The target was a peroxiredoxin from Burkholderiales.

Target sequence: MVTATRLGKPYCVEIGNGRSVVRSDTHKDGQGGDAGMRPHELLESALAACVCMSIDLAARRAGVTLPACTADVAVDRLDHETGFDIALRFAAPLSHAQQTLVRDAVQASPVARTLGKPIRVRPATIVSG

Starting antibody Fv, with heavy chain (HC) and light chain (LC) each numbered sequentially: VH: QVQLQESGPGLVKPSETLSLTCTVSGFSVGSAFLHWVRQAPGKGLEWLGVILSKGRTEYNTPFTSRLTISVDTSKNQFSLKLSSVTAADTAVYYCARFRNSSGFHWGQGTLVTVSS VL: EIVLTQSPDFQSVTPKEKVTITCRASQSVFDALHWYQQKPDQSPKLLIKHATTLVSGIPSRFSGSGSGTDFTLTINSLEAEDAATYYCQQSNLFPLTFGQGTKLEIK

The two are predicted to dock like this:
């Protein structure tokens, strides 16, 4: 569970979970700034981080050594769906077995599975005062 | 509506630098993986490279020393520079957006002729 | 680099015939294989994505099959407008690569 709190001028927020803090910001209608990643970049970041962690976990469980990995994630917002494109770069070529392990790990990533389900944003409860 | 349009000189002299710009609309250049592909007259398609997030690039092996792909987010454009061109670089050049969900979405292409 | 080899390079066909084009990858690309149609002086047009998925708006006479290293594009009753060059393309590994193309002509 995280809490976002508006800071000073539009649109910067501070987001925390009691242990770690990050900032998010954006530019809109001539206001805002670059004090942190945009909300959709945080969504991209959640998937990128989870994919990297899932690959490391799969490799450890299989006793397989993998070259260093970098993940690039871009969100693709279409009229009828939202997609995520993932590009993985490894410091050295992968064998077929390593490619299979990596592809399976990406598919099994908890964040990837969450984003692959129907998502409902339920109405907010408002509390005054 | 997503559109990509190539622009630049149609004629480049040997040993000079080929320079093209792709202007995009319907999406931000900073939000997609953007590619250059070329096609020599009467030949097949050849992937040149891609620019990813934060200016990270991957180039096809024959072009690693001559190719630069860059992005200008303020103009919603990305560009190609290919140095030290020869007649073998004569081709139609396409800018394109690739998505694993839909493959390449292509620009119209622009012919660049390398000739004295 | 993953080399994609198409067969045949060229085929002359009559309308209503069934046409089969194959694409062989030098190593597995899983299902990351796509098919494009390109008519003279036009940009390529996506027909099939991920080996088997027909793109919205593409006629149902087009279909794709295969996985791993061997893939097939099928046109189940060729129409005159299908005269074009067809390319397979893989997105499993950079550099992204294309097959050499298959040119279909109407006789």
């Amino acid at each position: 569970m995280v809490t976002a709190t508006r800071l000073g001028k539009p649109y910067c927020v501070e987001i925390g979970n009691g242990r770690s803090v990050v900032r998010s910001d954006t530019h809109k209608d001539g206001q805002g700034g670059d004090a942190g990643m945009r909300p959709h970049e945080l969504l991209e970041s959640a998937l990128a981080a989870c994919v990297c962690m899932s690959i490391d976990l799969a490799a450890r469980r299989a006793g397989v050594t993998l070259p260093a990995c970098t993940a690039d994630v871009a969100v693709d917002r279409l009229d009828h769906e939202t997609g995520f494109d993932i590009a993985l770069r490894f410091a050295a070529p992968l064998s077929h077995a390593q490619q299979t392990l990596v592809r399976d790990a990406v598919q099994a990533s908890p964040v990837a599975r969450t984003l692959g389900k129907p998502i409902r944003v339920r109405p907010a409860t408002i509390v005054s005062g | 509506q997503v559109q990509l349009q190539e622009s630049g000189p149609g004629l480049v002299k040997p040993s000079e630098t080929l320079s093209l710009t792709c202007t995009v609309s319907g999406f931000s250049v900073g939000s997609a993986f953007l590619h250059w592909v070329r096609q020599a007259p009467g030949k097949g398609l050849e992937w040149l490279g891609v620019i990813l997030s934060k200016g990270r690039t991957e180039y096809n092996t024959p072009f690693t020393s001559r190719l630069t792909i860059s992005v200008d987010t303020s103009k919603n454009q990305f560009s190609l520079k290919l140095s030290s061109v020869t007649a073998a670089d004569t081709a139609v050049y396409y800018c394109a957006r690739f998505r694993n969900s839909s493959g390449f979405h292509w620009g119209q292409g622009t012919l660049v002729t390398v000739s004295s | 680099e993953i080399v994609l080899t198409q067969s045949p390079d060229f085929q002359s066909v009559t309308p209503k015939e069934k046409v089969t084009i194959t694409c062989r990858a030098s190593q597995s690309v899983f299902d990351a294989l796509h098919w494009y149609q390109q008519k003279p002086d036009q940009s390529p047009k996506l027909l099939i994505k991920h080996a088997t998925t027909l793109v919205s708006g593409i006629p149902s006479r087009f279909s794709g099959s295969g996985s791993g290293t061997d893939f097939t594009l099928t046109i189940n009753s060729l129409e005159a407008e299908d005269a074009a060059t067809y390319y397979c393309q893989q997105s499993n590994l950079f550099p992204l690569t294309f097959g050499q193309g298959t040119k279909l002509e109407i006789k």

All structures and binding changes described here were predicted by computation, not measured.

## HC R56Q + F104H

In silico, HC R56Q + F104H was expected to raise affinity for the target. HC Arg56 had rested against target Thr70 and formed a salt bridge with Asp72, but it also sat near the target's positively charged Arg89. Neutral glutamine instead packed against that arginine and hydrogen-bonded to it, plausibly turning a repulsion into an attraction.

HC Leu52 also gained contact with target Arg89, and HC Arg99 gained hydrogen bonds to the backbone of target Ala74 and Val75. HC position 104 made no lasting target contact as either residue, although the effects of the swaps could not be separated. This mutant became the baseline.

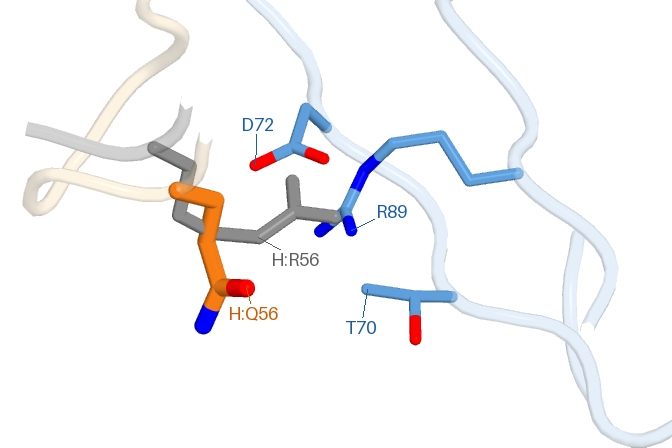
HC R56Q is shown with the old side chain in gray, the new one in orange, and target Thr70, Asp72 and Arg89 in blue. Each close-up shows one of several predicted models, with close polar atoms joined by dashes; the text follows the consensus of the predictions, so the two can differ.

## HC R99I

Against the target, the HC R99I mutant was predicted to perform worse than the baseline. In CDR-H3, Arg99 had paired with target Asp85 and hydrogen-bonded to the backbone of Ala74 and Val75. Isoleucine's side chain could do neither and simply lay against target Asp76 and Leu78. HC residues 100 to 102 also lost hydrogen bonds, and new salt bridges elsewhere apparently did not compensate. Arginine stayed.

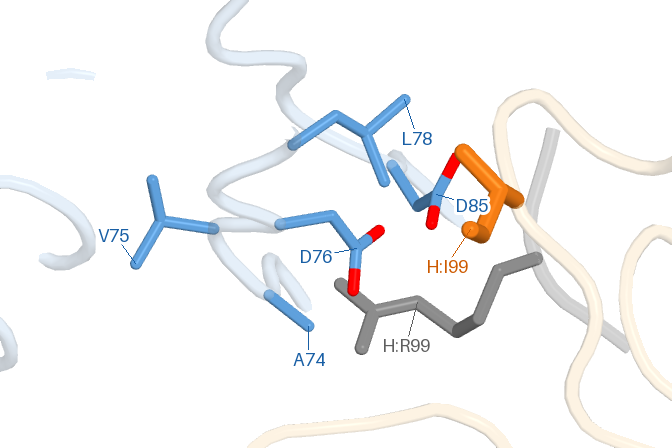
HC R99I is shown beside target Ala74, Val75, Asp76, Leu78 and Asp85.

## HC S101Y + S102Y

On this prediction, HC S101Y + S102Y would have made binding far weaker. HC Ser101 had hydrogen-bonded to target Glu81, and HC Ser102 to target Asp76. The mutant could not be placed reliably on the target, so its contacts were unknown. Aromatic rings may have crowded this closely fitted stretch of CDR-H3, but neither swap could be blamed alone. Both were dropped.

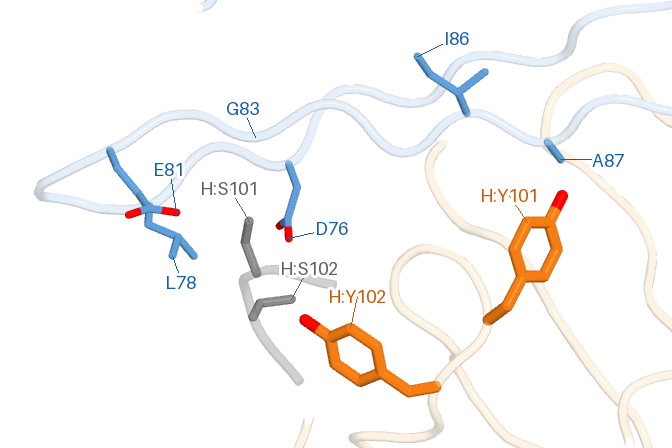
HC S101Y + S102Y is laid onto the earlier design's pose, near target Asp76, Leu78 and Glu81.

## HC F33S + S53Y

The binder with HC F33S + S53Y fell far short of the baseline in predicted binding. Phe33, in CDR-H1, had covered target Asp72, Val73, Ala74, Asp85 and Ala87, while Ser53, in CDR-H2, only grazed Asp72. No dependable complex emerged for the mutant. Losing the broad ring, adding bulk beside target Asp72, or both could have spoiled the fit. The baseline stood.

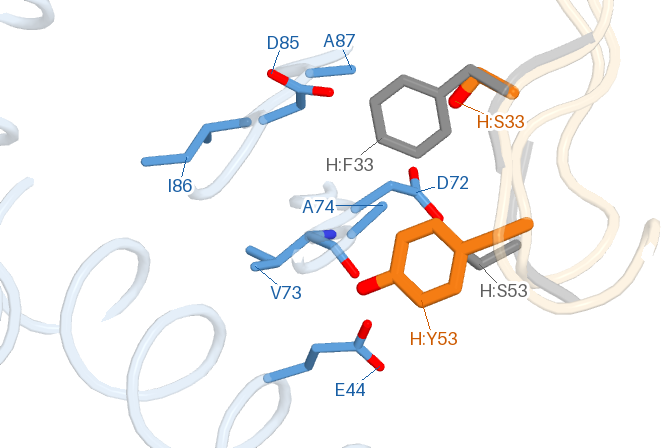
HC F33S + S53Y is laid onto the earlier design's pose, near target Asp72, Val73, Ala74, Asp85 and Ala87.

## HC L52W

In silico, HC L52W lowered affinity for the target. Leucine had reached from CDR-H2 to both target Asp72 and Arg89, whereas tryptophan touched only Arg89. HC Phe33 also lost its packing against target Asp72, Val73 and Ala74, suggesting that the large indole disturbed the surrounding fit. Leucine was retained.

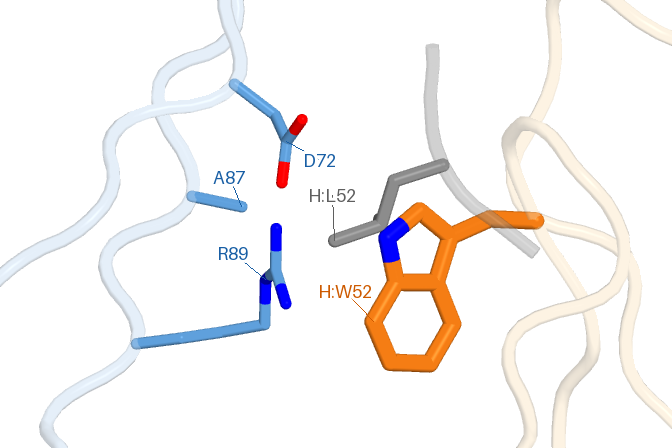
HC L52W is shown with target Asp72, Ala87 and Arg89.

## HC K54G

The HC K54G mutant was predicted to perform about on par with the baseline. Neither lysine nor glycine at this CDR-H2 position engaged the target consistently, which probably explained the tolerance. The hydrogen bond from HC Gln56 to target Arg89 disappeared without an evident net cost. The swap was not carried forward.

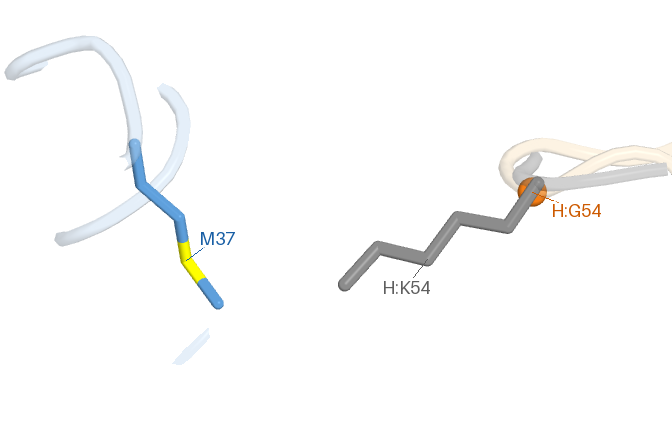
HC K54G is shown with target Met37.

## HC N100D + LC L93F

As computed, HC N100D + LC L93F would have made binding much weaker. HC Asn100 had hydrogen-bonded to target Asp85, and LC Leu93, in CDR-L3, had leaned on Gln99 in a target helix. The mutant's placement was too uncertain to assign contacts. A new negative charge facing target Asp85 was a plausible liability, though the larger LC side chain might also have interfered. Neither swap was kept.

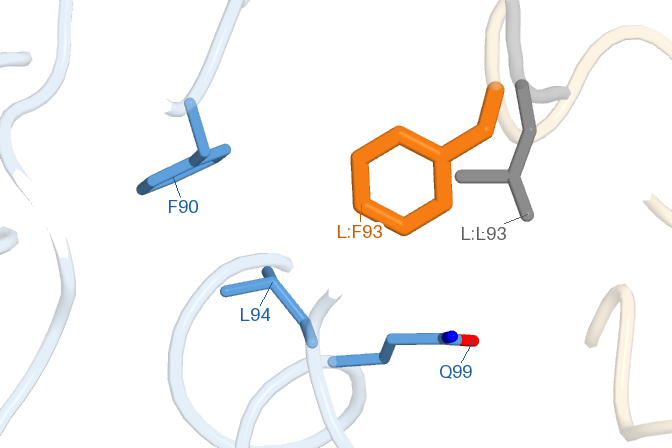
LC L93F is shown near target Phe90, Leu94 and Gln99.

## HC K54R + R99K

The binder with HC K54R + R99K underperformed the baseline by a wide predicted margin, and no trustworthy binding geometry was found. HC Lys54 had lacked a stable target partner, so suspicion fell mainly on HC position 99, though this pair did not isolate it. Lysine kept the charge but lacked the branched guanidinium group that probably let arginine engage target Asp85 and the nearby backbone together. The baseline was unchanged.

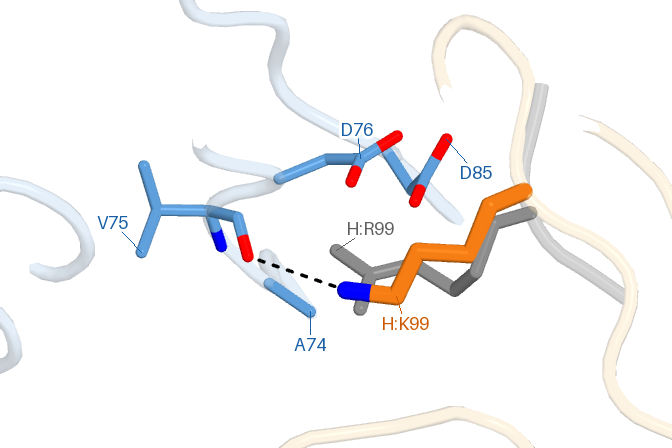
HC R99K is shown with target Ala74, Val75, Asp76 and Asp85.

## HC S102R

In silico, HC S102R was expected to lower affinity sharply. Serine had hydrogen-bonded to target Asp76, with a backbone bond as well, while the mutant yielded no reliable complex. Although arginine offered a complementary charge, it may have been too long for the site, a reading also consistent with the earlier tyrosine pair. Serine remained.

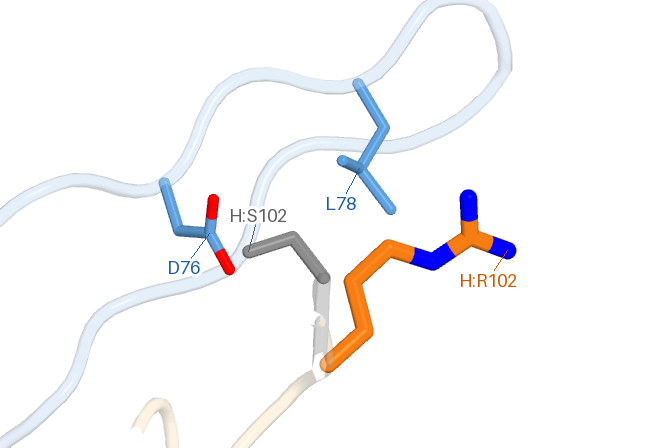
HC S102R is laid onto the earlier design's pose, beside target Asp76 and Leu78.

## HC N100Q

Against the target, the HC N100Q mutant was predicted to perform better than the baseline. Glutamine preserved the neutral amide in CDR-H3 and lengthened the side chain by one carbon. The backbone hydrogen bond to target Asp85 survived, but asparagine's additional hydrogen bond to that residue was lost, so the contacts did not explain the gain. The swap joined HC R56Q + F104H in the baseline.

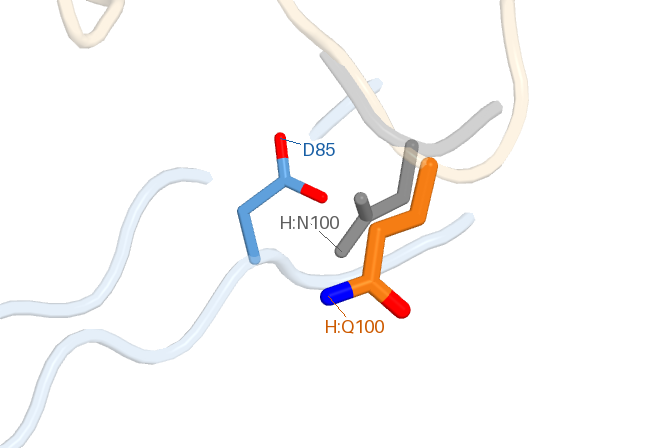
HC N100Q is shown next to target Asp85.

## LC T52K

On this prediction, LC T52K would have made binding little different. Neither threonine nor lysine at this CDR-L2 position held a contact with the target, so the added charge presumably had no partner within reach. The baseline kept threonine.

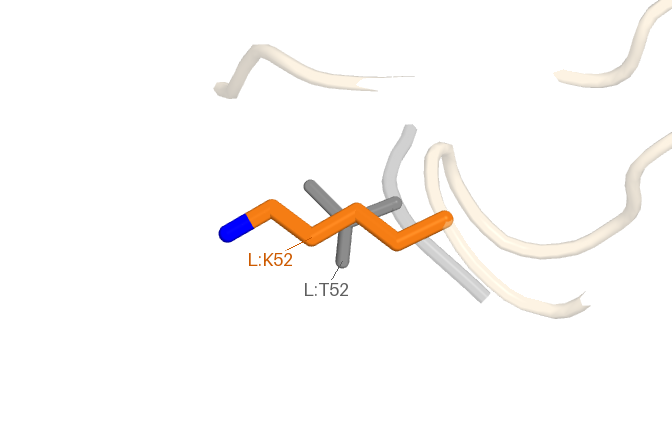
LC T52K is shown with no target residue close enough to be drawn.

## HC L52V + S53K

The binder with HC L52V + S53K trailed far behind the baseline in modelled binding. The shorter valine still met target Asp72 but no longer reached Arg89, and lysine, like serine before it, merely brushed Asp72. HC Gln56 lost its packing against target Arg89, and HC Arg99 its bonds to the target backbone. A new salt bridge from HC Arg97 to target Asp76 apparently could not offset this loosening. Both swaps were discarded, their separate effects unresolved.

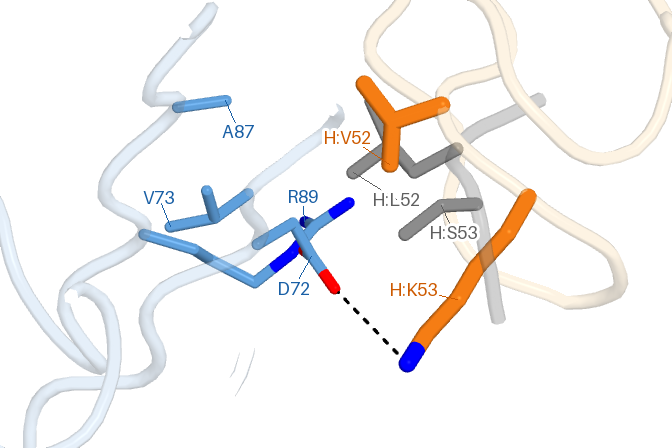
HC L52V + S53K is shown with target Asp72, Val73, Ala87 and Arg89.

## HC L52S

In silico, HC L52S greatly reduced affinity. Serine gave up leucine's contacts with target Asp72 and Arg89. HC Phe33 also came away from target Ala74 and Asp85, and HC Arg99 lost a salt bridge to target Asp76, although HC Gln100 and Ser101 gained contacts. Together with the tryptophan and valine mutants, this suggested a need for a hydrophobic side chain of about leucine's size. The swap was rejected.

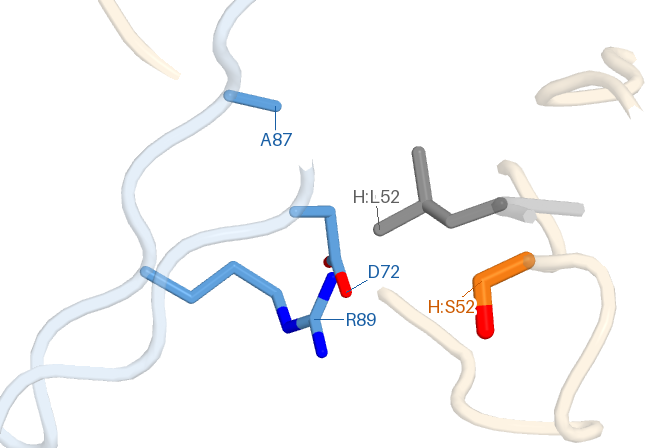
HC L52S is shown beside target Asp72, Ala87 and Arg89.

## HC S101I

Against the target, the HC S101I mutant was computed to outperform the baseline. Serine's hydrogen bond to target Glu81 gave way to isoleucine packing against both Leu78 and Glu81 in a target loop. Covering nonpolar surface there was probably worth more than a hydrogen bond that water could replace. The earlier tyrosine had come with a second swap, so it had not ruled out a larger residue here. LC Phe30 lost contact with target Thr100, but the swap was kept.

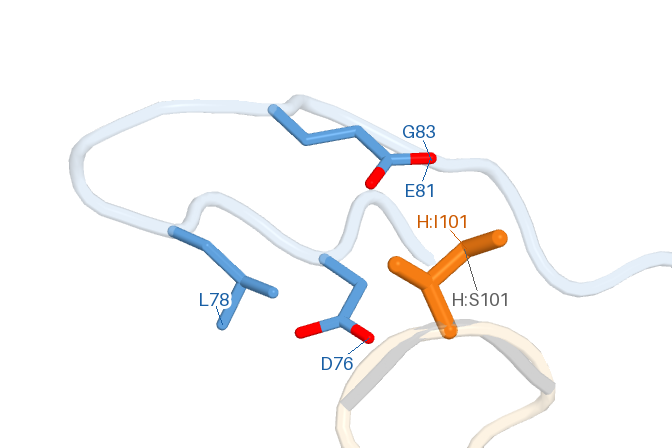
HC S101I is shown with target Asp76, Leu78, Glu81 and Gly83.

## What the predictions favored

The best design carried HC R56Q + N100Q + S101I + F104H. It was predicted to bind far better than the starting antibody, with moderate confidence in its modelled interface.

Final sequence: VH: QVQLQESGPGLVKPSETLSLTCTVSGFSVGSAFLHWVRQAPGKGLEWLGVILSKGQTEYNTPFTSRLTISVDTSKNQFSLKLSSVTAADTAVYYCARFRQISGHHWGQGTLVTVSS VL: EIVLTQSPDFQSVTPKEKVTITCRASQSVFDALHWYQQKPDQSPKLLIKHATTLVSGIPSRFSGSGSGTDFTLTINSLEAEDAATYYCQQSNLFPLTFGQGTKLEIK

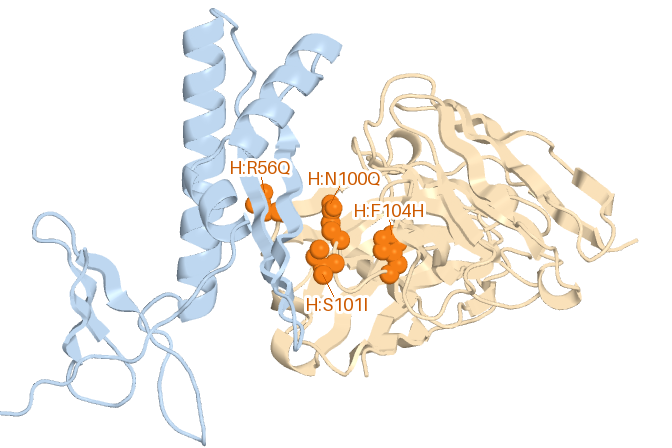
The whole final complex is shown with the target in pale blue, the binder in pale orange, and side chains that differ from the start as orange spheres.

The predictions favored a heavy chain fitted closely to the target's strands. Aromatic HC Phe33 and medium-sized, hydrophobic HC Leu52 covered the patch around target Asp72 and Ala87. Target Arg89 suited neutral or acidic partners, here HC Gln56 and Glu58.

In CDR-H3, the preferred pattern was Arg99 for target Asp76, Asp85 and the adjoining backbone, a neutral Gln100, an aliphatic Ile101 against target Leu78, and a small, hydrogen-bonding Ser102. LC Gln27, Phe30, Asn92 and Leu93 met the target helix at Gln99 and Arg103, and LC Phe94 met target Ala87, though these positions were scarcely explored.

The predictions argued against much larger or smaller residues at HC 52, replacing HC Arg99, and adding bulk at HC 102. Paired swaps suggested, less firmly, avoiding positive charge beside target Arg89, negative charge beside target Asp85, and loss of the HC Phe33 ring. Single swaps at positions without target contacts offered no predicted gain.